Mutations in a nanobody designed against YjcQ

The target was YjcQ, a protein from Bacillales, or possibly one domain of it. Its site comprised strand residues, neighbouring loops and parts of the adjoining helices.

Target sequence: MISNVKKYIDQDDRYTALIKKVHKNPYIEAKDLLENISENDLTFYENAINQLTNEFIFVELTSQAGSTVESRVPKKIFIINPEVSDELDKIFS

Starting nanobody: EVQLQASGGGLVQAGGSLRLSCAASRSISSFKTLGWYRQAPGKQRELVASITPKDVTYYPDSVKGRFAISRDNAENTVYLQMNSLKPEDTAVYYCNTRDRYGREFWGQGTQVTVSS

Modelled complex:
Amino acid sequence: MISNVKKYIDQDDRYTALIKKVHKNPYIEAKDLLENISENDLTFYENAINQLTNEFIFVELTSQAGSTVESRVPKKIFIINPEVSDELDKIFS
Amino acid sequence: EVQLQASGGGLVQAGGSLRLSCAASRSISSFKTLGWYRQAPGKQRELVASITPKDVTYYPDSVKGRFAISRDNAENTVYLQMNSLKPEDTAVYYCNTRDRYGREFWGQGTQVTVSS
Repeated sequence: MISNVKKYIDQDDRYTALIKKVHKNPYIEAKDLLENISENDLTFYENAINQLTNEFIFVELTSQAGSTVESRVPKKIFIINPEVSDELDKIFS
Repeated sequence: EVQLQASGGGLVQAGGSLRLSCAASRSISSFKTLGWYRQAPGKQRELVASITPKDVTYYPDSVKGRFAISRDNAENTVYLQMNSLKPEDTAVYYCNTRDRYGREFWGQGTQVTVSS
């Protein structure tokens, strides 16, 4: 599968920031990924996470472990698709 | 399509250890993630370990330091070493893979029972 990751990086610096954060922090939780995002940007980042997952740039894993509060909402964690990871190493080098 | 077969479960005393194995019907080196999940009666299935092709691992706090995931690409096998087992670790354990397209494949489970 051919990755479209460079398209998103070239399109908007917010995609670049999001991709960098997941790349540097494998298995980062969705709540930490969206931490300190302004209300005005929140919709963009939520849509971007979904878009990058649908493009097979992100891999989403779901966990119910260890939370009574989070029993209402499954814990989502993210990694970069390993097939894209080497491309990102070159882009961000 | 990949077929997965988990084995190695059984009955063990609290404080004991077990090693689970998951044999895959084809090469595991091409999968995005390899993982172990568990499900106790009446509870939702939960991730207990995950590993990437670059050996980046994840464990939830409930098992971190006690469980270790590993893989052997030559044998197409994923392992879960479980140490310091507790009664709350009692569950059916499942192995799982994700292919390059994000499709999940699940093995049949193996029962782990930890008695006090």

Numbering runs sequentially along each chain, without an antibody scheme. Every structure and outcome came from computational prediction, and none from an assay. In the starting model, the binder's CDR2 lay against target Y27, CDR3 reached target E60, L61 and E83, and CDR1 touched target N81 and P82. Each mutant was made from, and compared with, the best design so far, called the template.

1. Mutation of R to Y at position 100, in CDR3, was predicted to impair binding severely. The arginine had packed against target M1 and formed a salt bridge with target E83, which tyrosine cannot do. No reliable pose emerged, and the starting design remained the template.

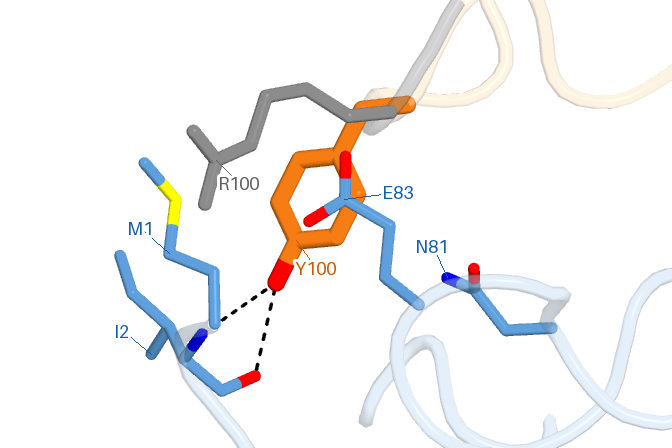
R to Y at position 100 near target M1, N81 and E83, with the old side chain gray, the new one orange and target residues blue. Throughout, dashed lines are the polar contacts of just the one model drawn; a bond that most other predictions lack is treated as absent in the text.

2. The mutant with Y to N at position 58, in CDR2, scored far below the template. The ring had rested on target Y27 and I77, and the small, polar asparagine probably could not cover that nonpolar surface. The model found no convincing placement for this mutant.

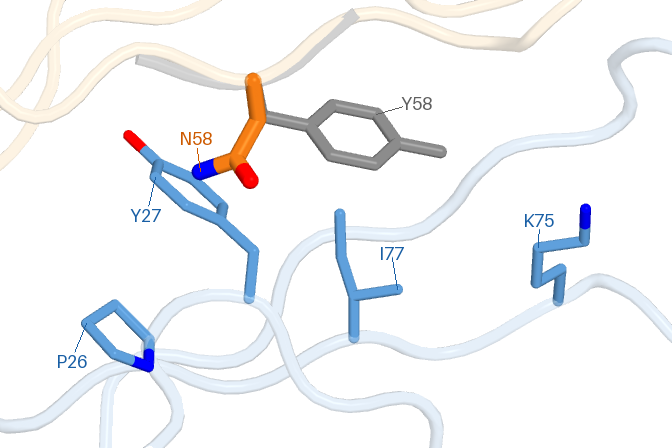
Y to N at position 58, laid onto the earlier pose near target Y27 and I77.

3. Changing G to N at position 102, in CDR3, gave a much better predicted binder, which became the template. Glycine had made no stable contact, and asparagine only grazed target T53 and V59, too little to explain the gain. Elsewhere, the backbones of framework R45 and L47 gained hydrogen bonds to target Q64 and S63, respectively, so the effect may have been indirect.

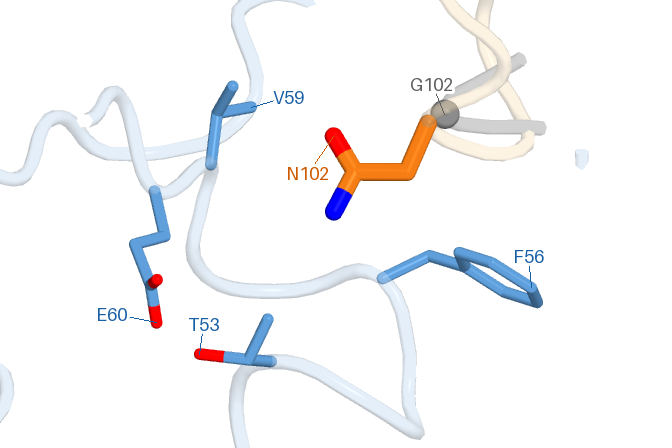
G to N at position 102, with target T53, F56 and V59.

4. On this template, R to Y at position 100 was expected to hurt binding. Tyrosine packed against target M1, F56, N81 and E83, but the salt bridge to E83 disappeared, as did the hydrogen bond from binder R98 to the target E60 backbone. The added packing apparently did not make up for these losses.

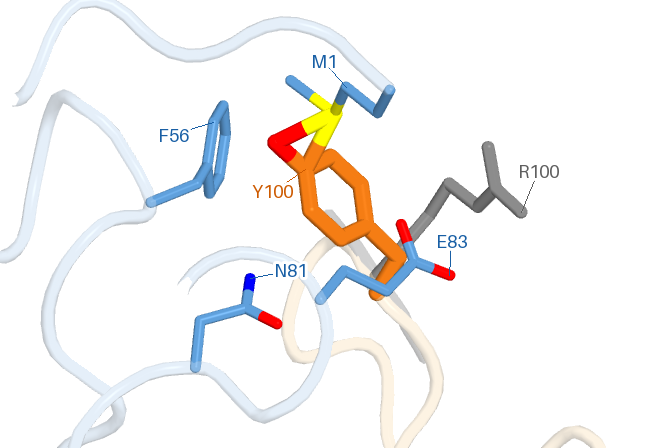
R to Y at position 100, with target M1, F56, N81 and E83.

5. Mutation of S to G at position 50, in CDR2, was predicted to impair binding greatly. Serine had both packed against and hydrogen-bonded to target Y27, whereas glycine scarcely reached it. Losing the hydroxyl, and perhaps loosening the backbone, offered a likely explanation.

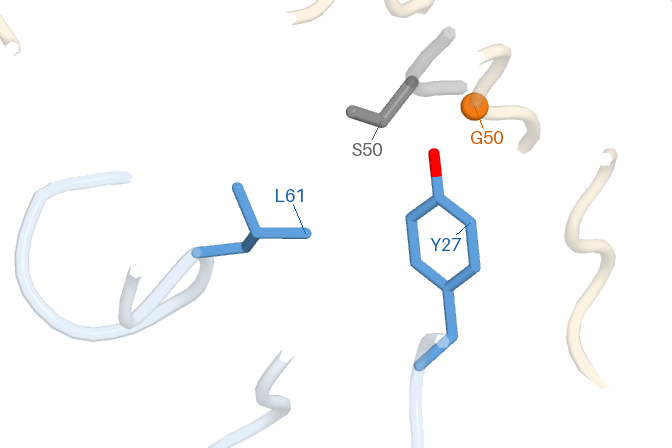
S to G at position 50, with target Y27 and L61.

6. With K to N at position 54, in CDR2, the mutant scored below the template. Lysine had formed a salt bridge with target D86, while the shorter, neutral asparagine held no lasting contact. The framework hydrogen bonds to target S63 and Q64 also vanished, so the cost may have extended beyond the charge pair.

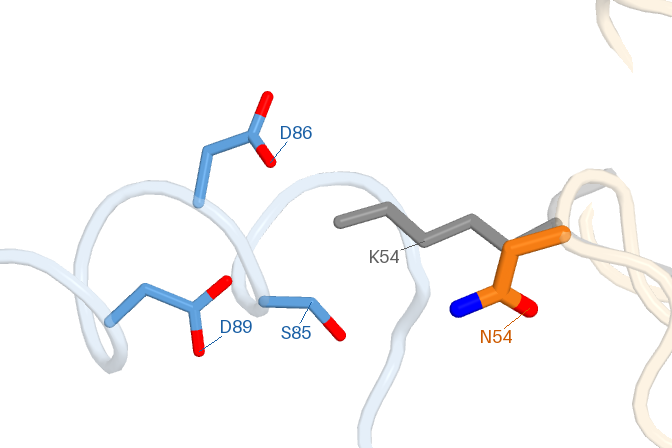
K to N at position 54, with target D86 and D89.

7. Combining K to F at position 32, in CDR1, with R to Y at position 100 gave a far poorer predicted binder. The lysine had lain against target V59, N81 and P82, and the arginine had paired with target E83. No dependable pose was obtained. The tyrosine had already scored poorly alone, and the phenylalanine's share could not be established.

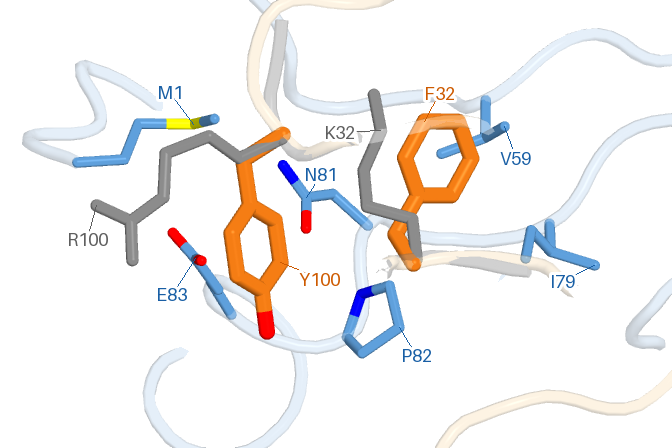
K to F at position 32 and R to Y at position 100, laid onto the earlier pose near target V59, N81, P82 and E83.

8. Mutation of T to L at position 52, in CDR2, was predicted to improve binding and was carried forward. Threonine had touched target Y27, but the binder shifted and leucine settled on target V59, L61 and I79, an aliphatic patch well suited to a larger nonpolar side chain. Binder K32 moved to target F56, and framework Y37 gained a hydrogen bond to the target T62 backbone.

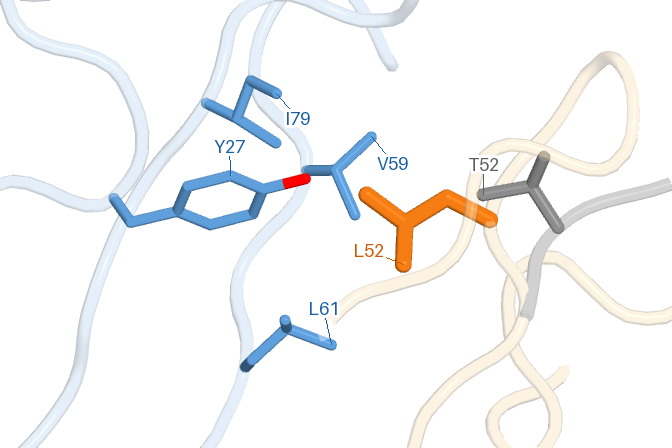
T to L at position 52, with the old binder laid onto the new pose near target Y27, V59, L61 and I79.

9. The mutant carrying K to L at position 32 and E to D at position 104, in CDR3, scored above the template and replaced it. Leucine kept lysine's contact with target F56 and added target V59, plausibly a better match for these hydrophobic residues. Aspartate lost glutamate's faint contact with target T62, and binder R100 regained its salt bridge to target E83. Neither mutation was tested alone, so the credit could not be divided.

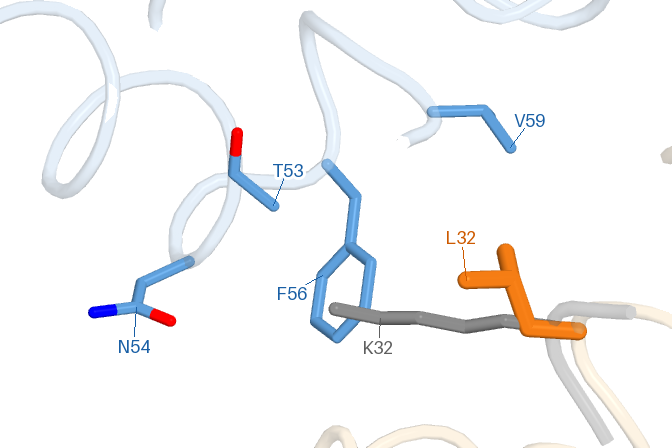
K to L at position 32, with target F56 and V59.

10. Together, L to V at position 32 and S to N at position 50 were expected to hurt binding badly. The shorter valine retained target F56 but no longer reached V59. Serine had packed against target L61, which asparagine hardly touched. Binder L52 also lost target V59 and L61, suggesting that the pair had loosened the hydrophobic centre of the interface.

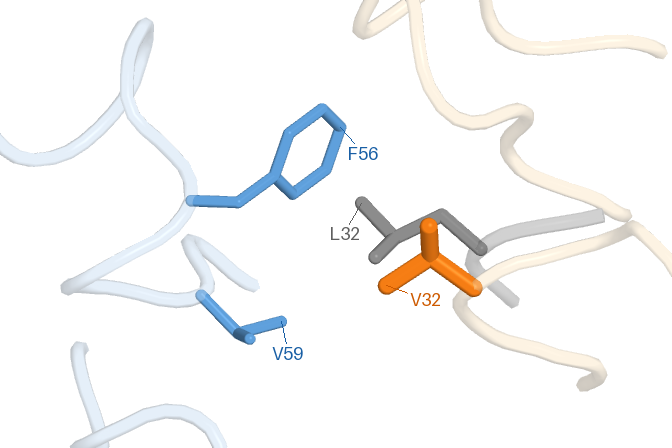
L to V at position 32, with target F56 and V59.

11. Changing R to E at position 98, in CDR3, produced a much poorer predicted binder with no credible pose. Arginine had held target E60 through both a salt bridge and a hydrogen bond to its backbone. Glutamate could supply neither and would probably be repelled by the like charge.

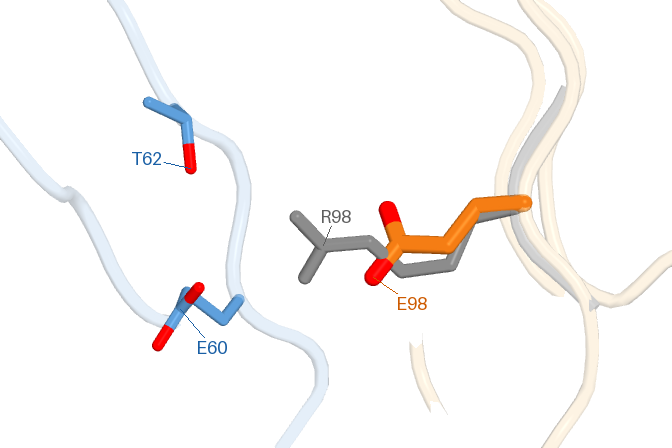
R to E at position 98, laid onto the earlier pose near target E60 and T62.

12. With L to F at position 32 and R to Y at position 100, the mutant scored about level with the template, which was retained. Phenylalanine kept target F56 and V59 and added N81, while tyrosine exchanged the salt bridge to target E83 for packing on F56. Binder K54 also paired with target D86. These gains may have offset the losses, in contrast to mutant 7, which had the same two residues on an earlier template.

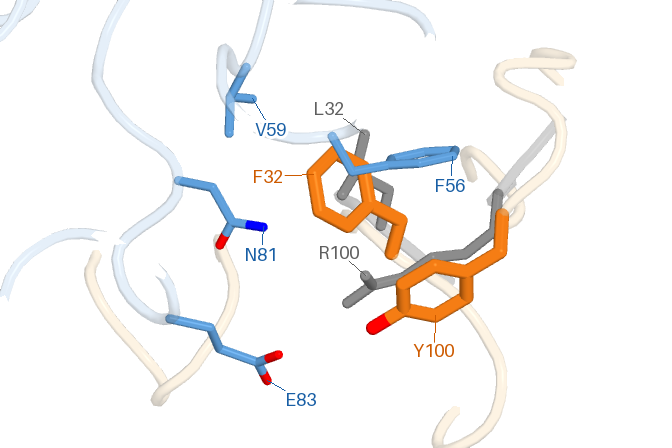
L to F at position 32 and R to Y at position 100, with target F56, V59, N81 and E83.

13. The combination of R to K at position 98 and N to S at position 102 was predicted to impair binding. Although still positive, lysine lay on target V59 and L61 and made neither of arginine's bonds to E60. Serine only brushed target F56, against which asparagine had packed. The pose shifted, taking binder L32 off target F56 and V59, and neither mutation could be blamed individually.

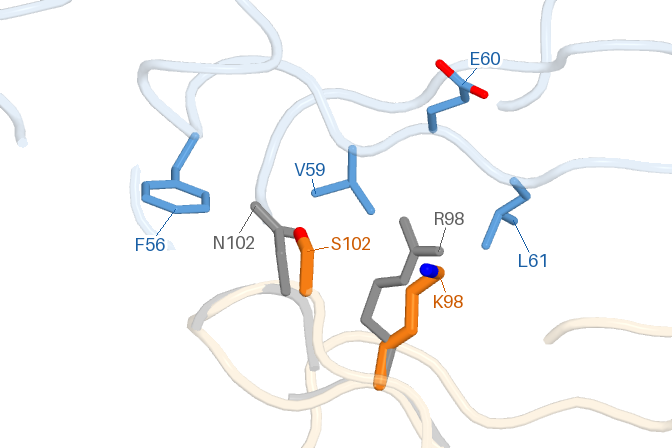
R to K at position 98 and N to S at position 102, with the old binder laid onto the new pose near target F56, V59, E60 and L61.

14. The mutant with S to R at position 50 scored far below the template and could not be placed with confidence. Serine had sat against target L61, where a long, charged side chain probably lacked both room and a suitable partner.

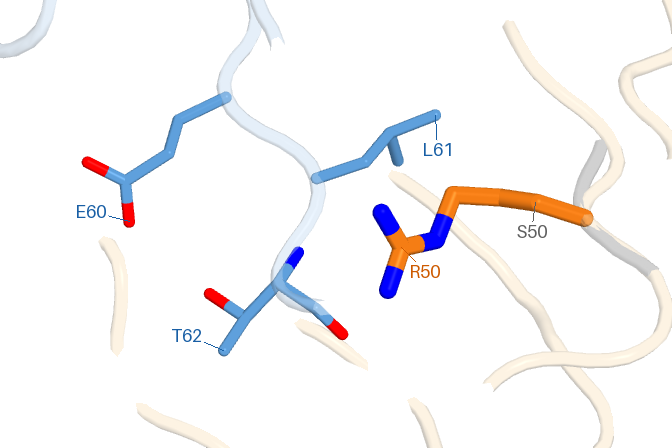
S to R at position 50, laid onto the earlier pose near target L61.

15. Mutation of R to T at position 98 was expected to hurt binding greatly. Threonine touched target L61 but lost both bonds to E60. Binder S50 and L52 slid back to target Y27, and binder L32 left target F56 and V59. As with the other replacements here, the result suggested that arginine's grip on target E60 helped to fix the pose.

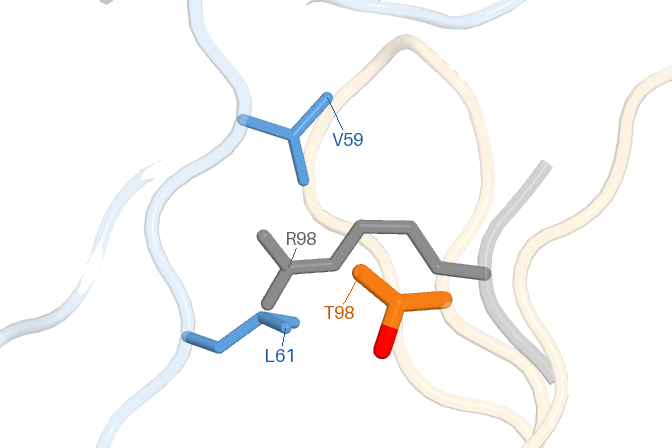
R to T at position 98, with the old binder laid onto the new pose near target V59 and L61.

16. Pairing S to K at position 50 with Y to F at position 58 gave a far poorer predicted binder, and its pose was uncertain. Serine had contacted target L61, and tyrosine had spanned target Y27, L61 and I77. Lysine may have fitted as poorly as arginine in mutant 14, but the effect of removing the tyrosine hydroxyl was not isolated.

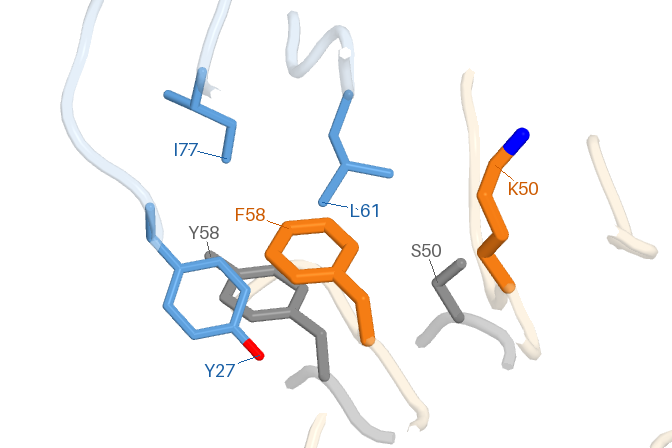
S to K at position 50 and Y to F at position 58, with target Y27, L61 and I77.

17. Mutations of L to I at position 32 and P to W at position 53, in CDR2, were together predicted to impair binding severely. Isoleucine kept target F56 and V59 and added P82. Proline had fitted against target V59, P82 and E83, whereas tryptophan retained only P82, and binder L47 and S50 lost target L61. The bulky ring may have displaced the loop, although it was not tested alone.

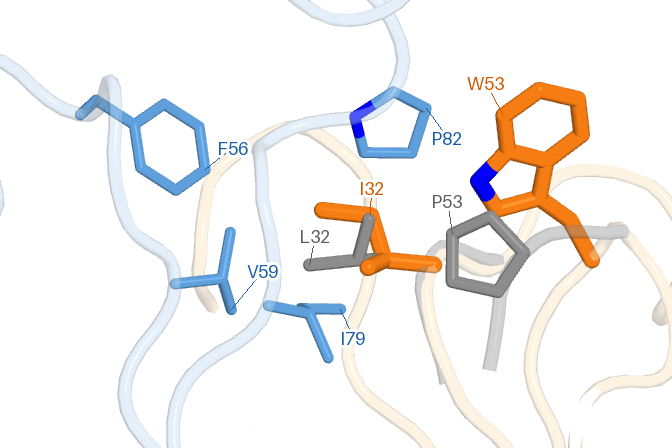
L to I at position 32 and P to W at position 53, with the old binder laid onto the new pose near target F56, V59 and P82.

The best design was mutant 9, which carried K to L at position 32, T to L at position 52, G to N at position 102 and E to D at position 104. It scored far above the starting design, and its interface was predicted with confidence.

Final nanobody: EVQLQASGGGLVQAGGSLRLSCAASRSISSFLTLGWYRQAPGKQRELVASILPKDVTYYPDSVKGRFAISRDNAENTVYLQMNSLKPEDTAVYYCNTRDRYNRDFWGQGTQVTVSS

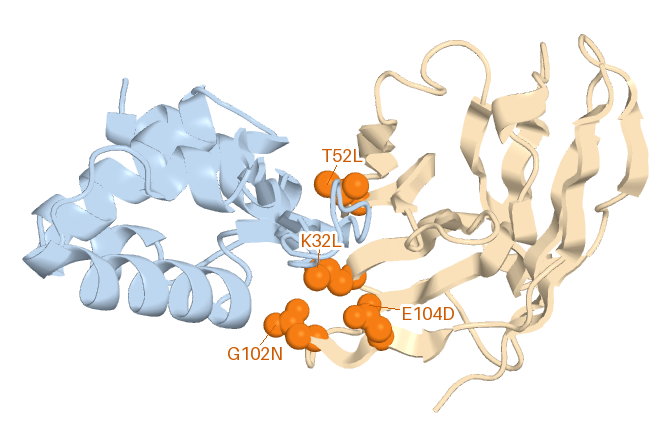
The final complex, with the target pale blue, the binder pale orange and side chains that differ from the start as orange spheres.

Overall, the predictions favored hydrophobic cover for target F56, V59, L61 and I79, supplied by leucines at binder positions 32 and 52, with an aromatic ring at 58 over target Y27 and I77. Around this centre they favored arginine at binder position 98 to hold target E60, serine at 50 against target L61, and asparagine over glycine at 102. Binder P53 fitted against target V59 and P82, and binder Y37 bonded to the target T62 backbone. Positive residues at binder positions 54 and 100 suited the acidic helix bearing target E83 and D86, although tyrosine at 100 was tolerated alongside phenylalanine at 32 on the last template. The predictions argued against replacing binder R98, putting glycine or long, charged side chains at 50, or shrinking 58 to asparagine. Valine at 32 and tryptophan at 53 also appeared unfavorable, but were seen only in double mutants.